The starting design was a 125-residue nanobody that sat across a long loop and a neighboring helix of its target, a DUF3783 domain-containing protein from Shuttleworthia. All structures and outcomes described here were computed, and none was measured in an experiment.

Target sequence: MTRKLLLFCVDQDRLREIRRLAQRMDIEVVRIERPGYWQKLGYLAKMTGFTEESRVYMGAEFPEEMMLMVGFGSRDLDWFLAAWKETGLPPVRLKAMATQTNLQWSPVALFQELFEEDRQMRFGS

Starting nanobody: EVQLQASGGGFVQPGGSLRLSCAASGYILRLSGMGWFRQAPGKEREFVSAISADEGGTTYYADSVKGRFTISRDNSKNTVYLQMNSLRAEDTATYYCAPAAYDRDSNKFVAVGYWGQGTQVTVSS

Predicted structure:
Amino acid sequence: MTRKLLLFCVDQDRLREIRRLAQRMDIEVVRIERPGYWQKLGYLAKMTGFTEESRVYMGAEFPEEMMLMVGFGSRDLDWFLAAWKETGLPPVRLKAMATQTNLQWSPVALFQELFEEDRQMRFGS
Amino acid sequence: EVQLQASGGGFVQPGGSLRLSCAASGYILRLSGMGWFRQAPGKEREFVSAISADEGGTTYYADSVKGRFTISRDNSKNTVYLQMNSLRAEDTATYYCAPAAYDRDSNKFVAVGYWGQGTQVTVSS
């Protein structure tokens, strides 16, 4: 399976930096724009078995960037994050590996989940 | 757990005013459009009003309420409001709030996800 990064709320300079790293590791990078924020993540990742959503996203841009790693095994993840750290680039704080479960979610649903998890780790138990 | 709580209904004379509130918990309000829908006994639910979360907050109204109802949102309180003025007997219904989207296939505003508990509005002499 081709490894992909789906990126949300990433500006052009940030996108260029991430693409440079991903290219060295043979990882495809796809920036998802707001009109796609109701689509299933599996649809956005161009996986078979997902249909296009007809509902238009009427929400604002996410308040921060988010990254979904599709097709990564745990060893892939370790090497990717280590390579990222070596570049000195700031990390993407809200990130997840794609799973059979979350590929059925929209970007909105994923963002809400990661945002709340991050908030709890920083301000709660 | 996302919860939407509609409140502010009641009994009012024709020409009167009511203000409905829709408080969201576990939901980042700016990550969707929000809408009000209503259902009178024996009738199907119908669109009343919607507000987008984009900069400026574009508002939409059913023709039957235009000029009388005003939708607004307060992101600091995670709440959407519907100010209803010049109420008429035909406005009698249970009012529901929900995340809303414009559906390109049906050319209608539709609820996308949770239908909060409704609040009853009764307009009678």

Residues are numbered sequentially along each chain, not by an antibody scheme. The binder's CDR3 ran along the target loop, where Y102 and R104 made backbone hydrogen bonds with target V56 and S54, and R104 formed a salt bridge with target E52. Binder A101, D103, V110 and V112 surrounded target R55, while binder S52, Y60 and F109 gathered around target M58. CDR1 reached the helix, setting Y27, I28 and L31 against target Q112, F115 and F111, respectively. Each variant carried one swap and was compared with the baseline, the best design up to that point.

## Variant 1: A101V

The CDR3 swap A101V lowered predicted affinity. Alanine had rested against target R55, and with valine the binder could not be placed reliably. The two extra methyl groups may have crowded a closely fitted site.

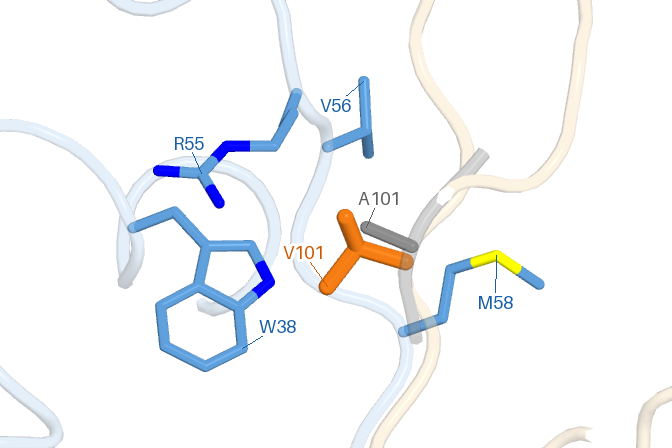
A101V, with the old side chain in gray, the new one in orange, and target W38, R55, V56 and M58 in blue. Only one of the repeated predictions is pictured each time, with dashes for its possible hydrogen bonds; some don't hold up in repeat predictions, and the text doesn't count them.

## Variant 2: A53M

Predicted affinity was higher with A53M in CDR2, and this variant became the baseline. Methionine kept alanine's backbone hydrogen bond to target M58, but not its packing against G59 and A60. A longer nonpolar side chain offers more surface to bury, although the contacts did not explain the gain.

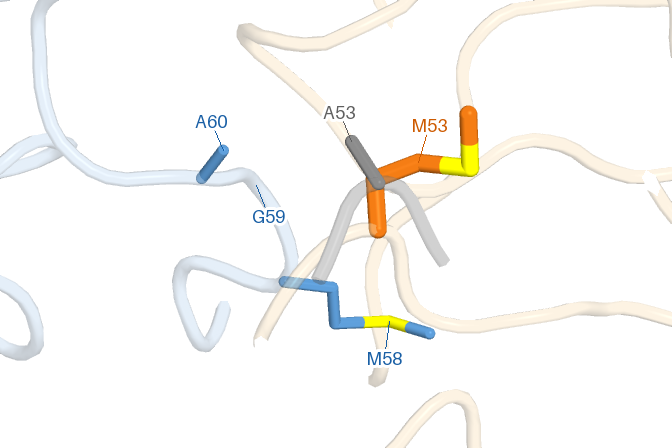
A53M beside target M58, G59 and A60.

## Variant 3: D105S

D105S in CDR3 left predicted affinity about the same and was not kept. Aspartate had leaned against target S54, whereas serine formed a hydrogen bond with it. Such a bond may gain little when both partners can bond to water instead.

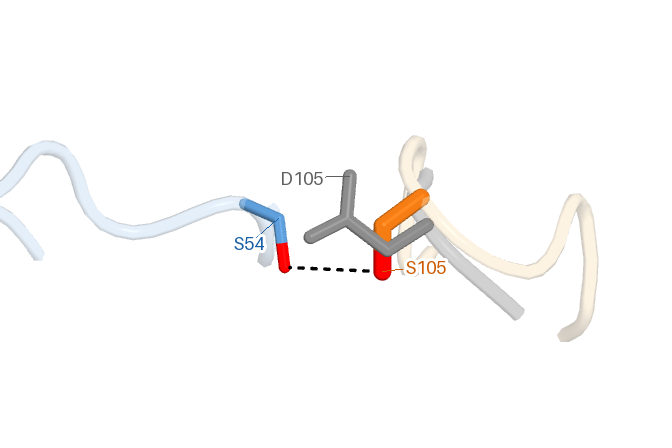
D105S next to target S54.

## Variant 4: S32N

With S32N in CDR1, predicted affinity was lower. Serine had only grazed target W38, Y57, M58 and G59, and asparagine brushed the same residues except Y57. Its amide may have been costly to strip of water without a hydrogen-bonding partner in return.

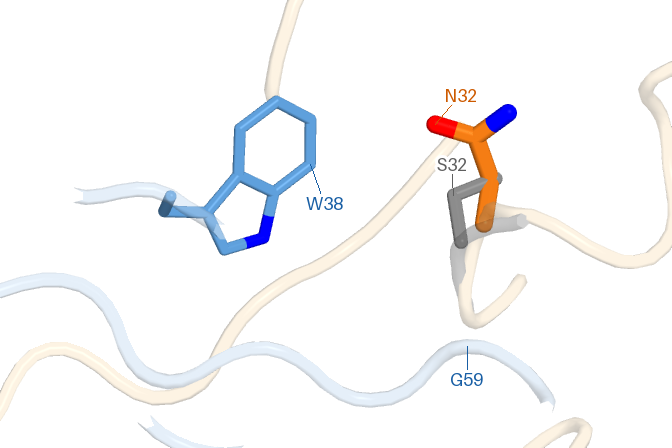
S32N with target W38 and G59.

## Variant 5: G33A

G33A in CDR1 gave higher predicted affinity and joined A53M in the baseline. Glycine had made only glancing contact with target M58 and G59, but alanine settled against M58. Nearby, binder Y27 gained contact with target Q112, and binder I28 met F111 and made a backbone hydrogen bond to Q112. The added methyl group plausibly filled a small gap and steadied the loop.

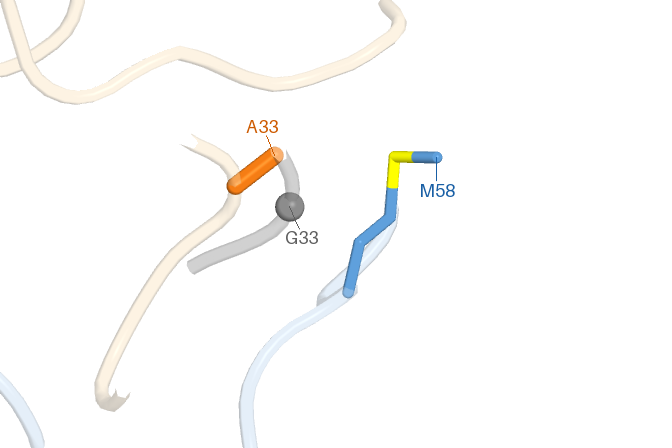
G33A beside target M58.

## Variant 6: A33V

Enlarging the same residue with A33V made predicted affinity much lower. Valine still touched target M58, but the helix contacts that had arrived with alanine disappeared. New contacts, from binder Y27, L31 and Y102 to target F115, Y57 and M58 respectively, did not compensate. The rearrangement suggested room for a methyl group but not for a branched side chain.

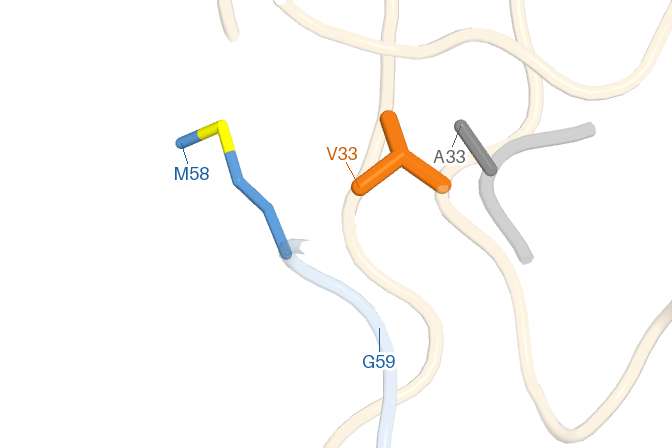
A33V with target M58 and G59.

## Variant 7: S32K

Predicted affinity fell sharply with S32K. In this baseline serine lay against target W38, whereas the lysine variant had no dependable binding geometry. A long, positively charged side chain was probably hard to accommodate among aromatic residues and near target R34.

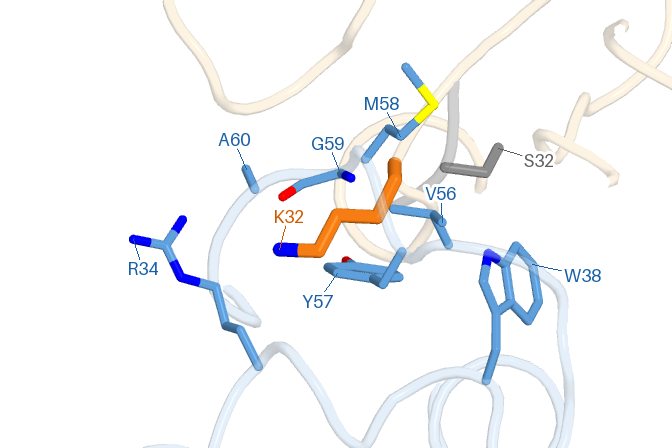
S32K laid onto the baseline pose, among target residues including R34, W38, Y57 and M58.

## Variant 8: L31W

The CDR1 variant L31W had much lower predicted affinity. Leucine had nestled against target F62 and F111. Tryptophan kept F62 but exchanged F111 for V108, while binder Y27 lost target Q112 and binder I28 lost both F111 and Q112. The bulky indole apparently displaced its neighbors from the helix.

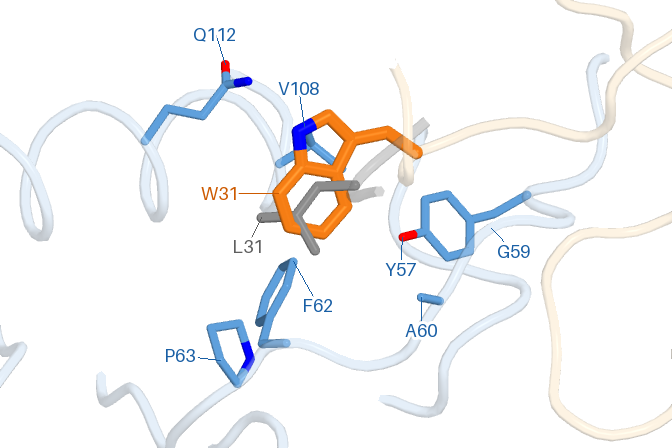
L31W among target residues including F62, P63, V108 and Q112.

## Variant 9: E55W

E55W in CDR2 lowered predicted affinity greatly. In the baseline, the glutamate formed a salt bridge with target R34. Neutral tryptophan could not supply that pairing, a likely reason for the drop, though the variant's placement was too uncertain to show what happened instead.

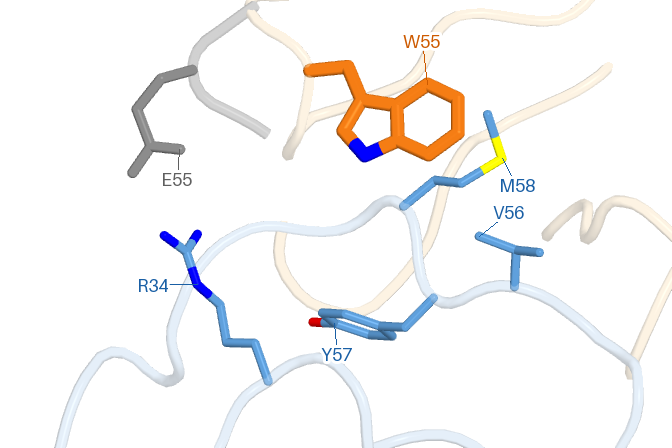
E55W superimposed on the baseline pose, with target R34, V56, Y57 and M58.

## Variant 10: Y27W

Predicted affinity was lower after Y27W in CDR1. Tyrosine had lain against target Q112, but tryptophan found no consistent partner, and neighboring I28 lost its contacts with target F111, Q112 and F115. Binder L31 gained target V108 and binder R104 added a hydrogen bond to the backbone of target S54, seemingly too little to offset the looser hold on the helix.

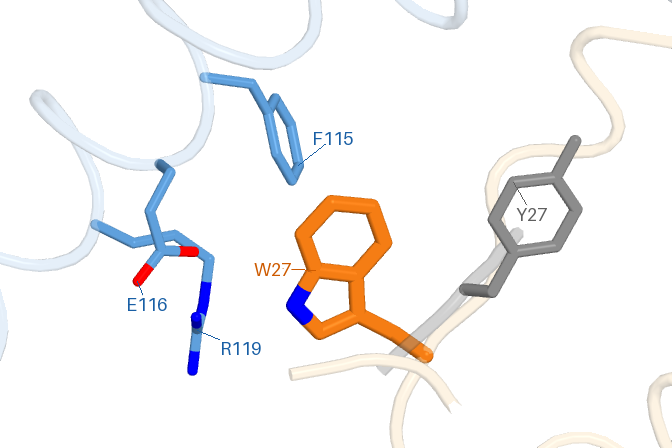
Y27W with the old binder laid onto the new pose, near target F115, E116 and R119.

## Variant 11: S32G

Removing a side chain with S32G lowered predicted affinity. Glycine gave up serine's contact with target W38 and merely skimmed Y57, M58 and G59. Binder Y27 and I28 also lost contacts on the helix, consistent with a more flexible, less well supported CDR1.

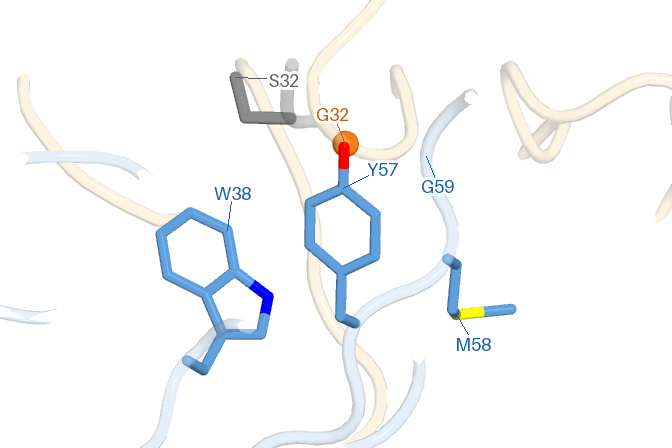
S32G with target W38, Y57, M58 and G59.

## Variant 12: E55Y

E55Y gave much lower predicted affinity. The salt bridge to target R34 vanished, and tyrosine made no lasting contact in its place. Binder Y27 moved from target Q112 to P63 and binder I28 lost helix contacts, while binder M53 and R104 made gains along the target loop. Both aromatic swaps at this position pointed to a role for the negative charge, although added bulk could also have contributed.

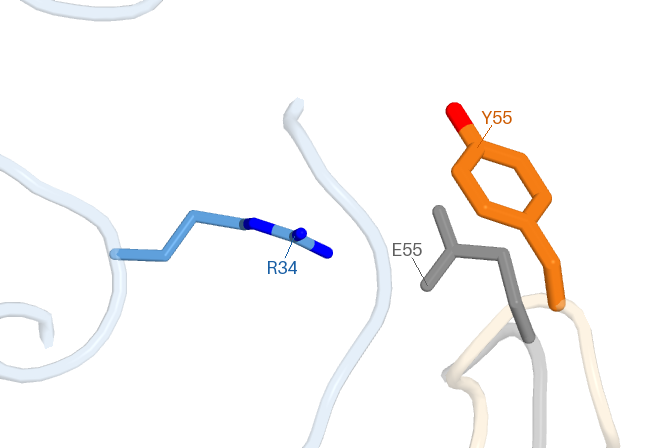
E55Y near target R34.

## Variant 13: A101I

With A101I, predicted affinity was far lower. As with valine, replacing the alanine beside target R55 left no trustworthy model of the complex. Both side chains branch close to the backbone, and the site probably lacked room for either.

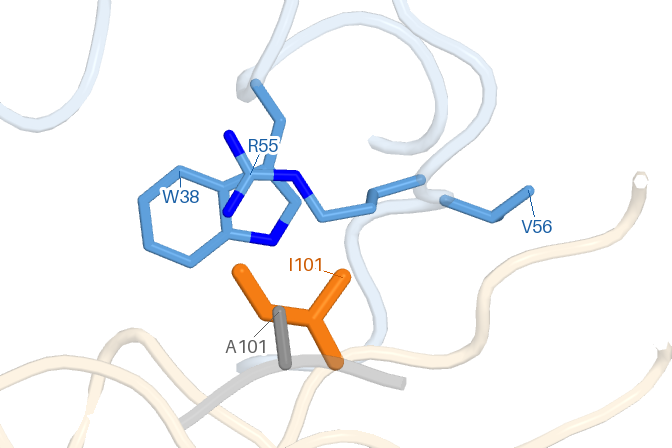
A101I with target W38, R55 and V56.

## Variant 14: S32L

S32L raised predicted affinity and was carried forward with G33A and A53M. Where serine had engaged only target W38, leucine spanned W38, Y57 and V108. CDR1 also resettled: Y27 moved from target Q112 to P63 and F115, and I28 gained V108 while losing F111 and its hydrogen bond to Q112. Leucine appeared to fill a hydrophobic hollow that glycine left empty and that suited neither asparagine nor lysine.

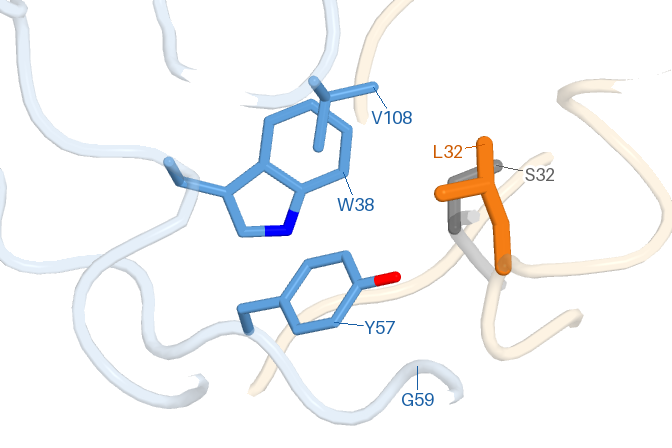
S32L with target W38, Y57, G59 and V108.

## Variant 15: Y27W

On the new baseline, Y27W left predicted affinity essentially unchanged, so tyrosine stayed. Tyrosine had touched target P63 and F115, whereas tryptophan lay along F111, Q112 and F115. Binder L32 lost target V108, perhaps cancelling any benefit. The same swap had been unfavorable before S32L, so its effect depended on the rest of the loop.

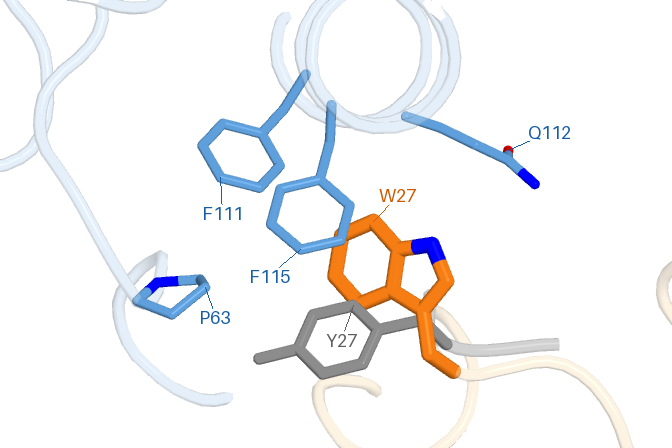
Y27W with target P63, F111, Q112 and F115.

## Variant 16: L32I

Predicted affinity dropped steeply with L32I. Isoleucine retained leucine's contact with target W38 but reached neither Y57 nor V108. Because the two residues are isomers, shape was the likely cause: leucine branches farther from the backbone and carries its bulk farther out.

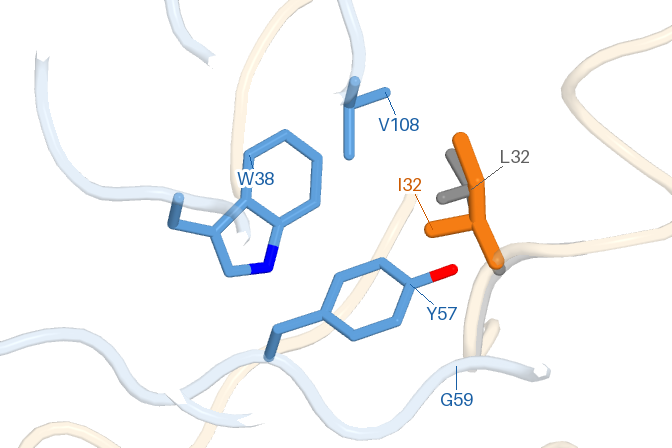
L32I beside target W38, Y57, G59 and V108.

## Variant 17: M53I

M53I resulted in lower predicted affinity. In this baseline, methionine both contacted target G59 and A60 and made the backbone hydrogen bond to M58. Isoleucine kept the packing but lost the bond, and binder S52 parted from target M58. Branching near the backbone may have disturbed an alignment that alanine and methionine both allowed.

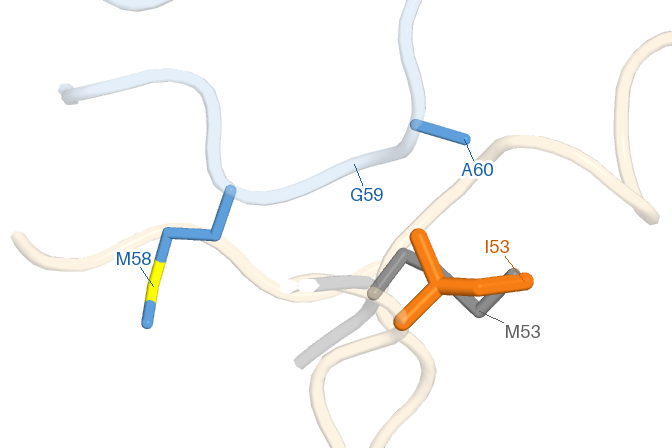
M53I with target M58, G59 and A60.

## The resulting design

The best design was variant 14, which combined S32L, G33A and A53M. Its predicted affinity was much higher than that of the starting nanobody, and its interface was modelled with confidence.

Final nanobody: EVQLQASGGGFVQPGGSLRLSCAASGYILRLLAMGWFRQAPGKEREFVSAISMDEGGTTYYADSVKGRFTISRDNSKNTVYLQMNSLRAEDTATYYCAPAAYDRDSNKFVAVGYWGQGTQVTVSS

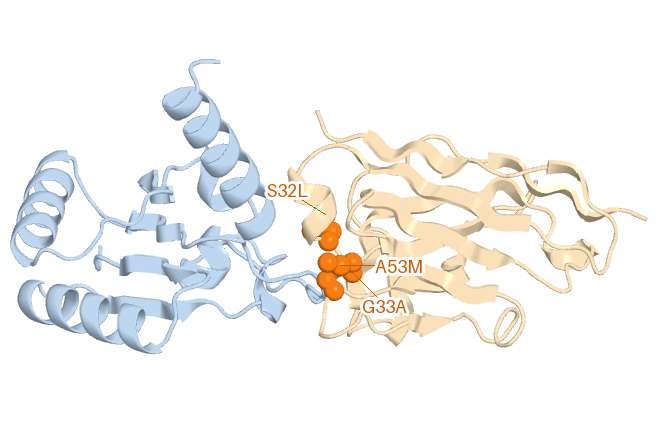
The whole final complex, with the target in pale blue, the binder in pale orange, and the side chains changed by S32L, G33A and A53M as orange spheres.

## What the predictions favored

The predictions favored a binder that followed the target loop backbone to backbone, pairing binder L31, M53, Y102 and R104 with target A60, M58, V56 and S54. Around these bonds, binder side chains enclosed target R55 and M58, R104 paired with target E52, and Y27 and I28 covered the helix.

Within that frame, they favored nonpolar side chains of closely matched shape. On the binder, these were leucine at 32 to span target W38, Y57 and V108, alanine at 33 against target M58, and methionine at 53. They also favored keeping leucine at 31, alanine at 101 and glutamate at 55, although that glutamate's salt bridge to target R34 was not among the final design's main contacts. Position 105 accepted serine, and position 27 accepted tryptophan once L32 was present, neither with a clear gain.

The changes to avoid were valine at 33, isoleucine at 32 or 53, and either one at 101, all of which put a branch next to the backbone. Predicted affinity was also lower with asparagine, lysine or glycine at 32, tryptophan at 31, and tryptophan or tyrosine at 55. Added hydrophobic surface appeared to help only where its shape fitted the space the target offered.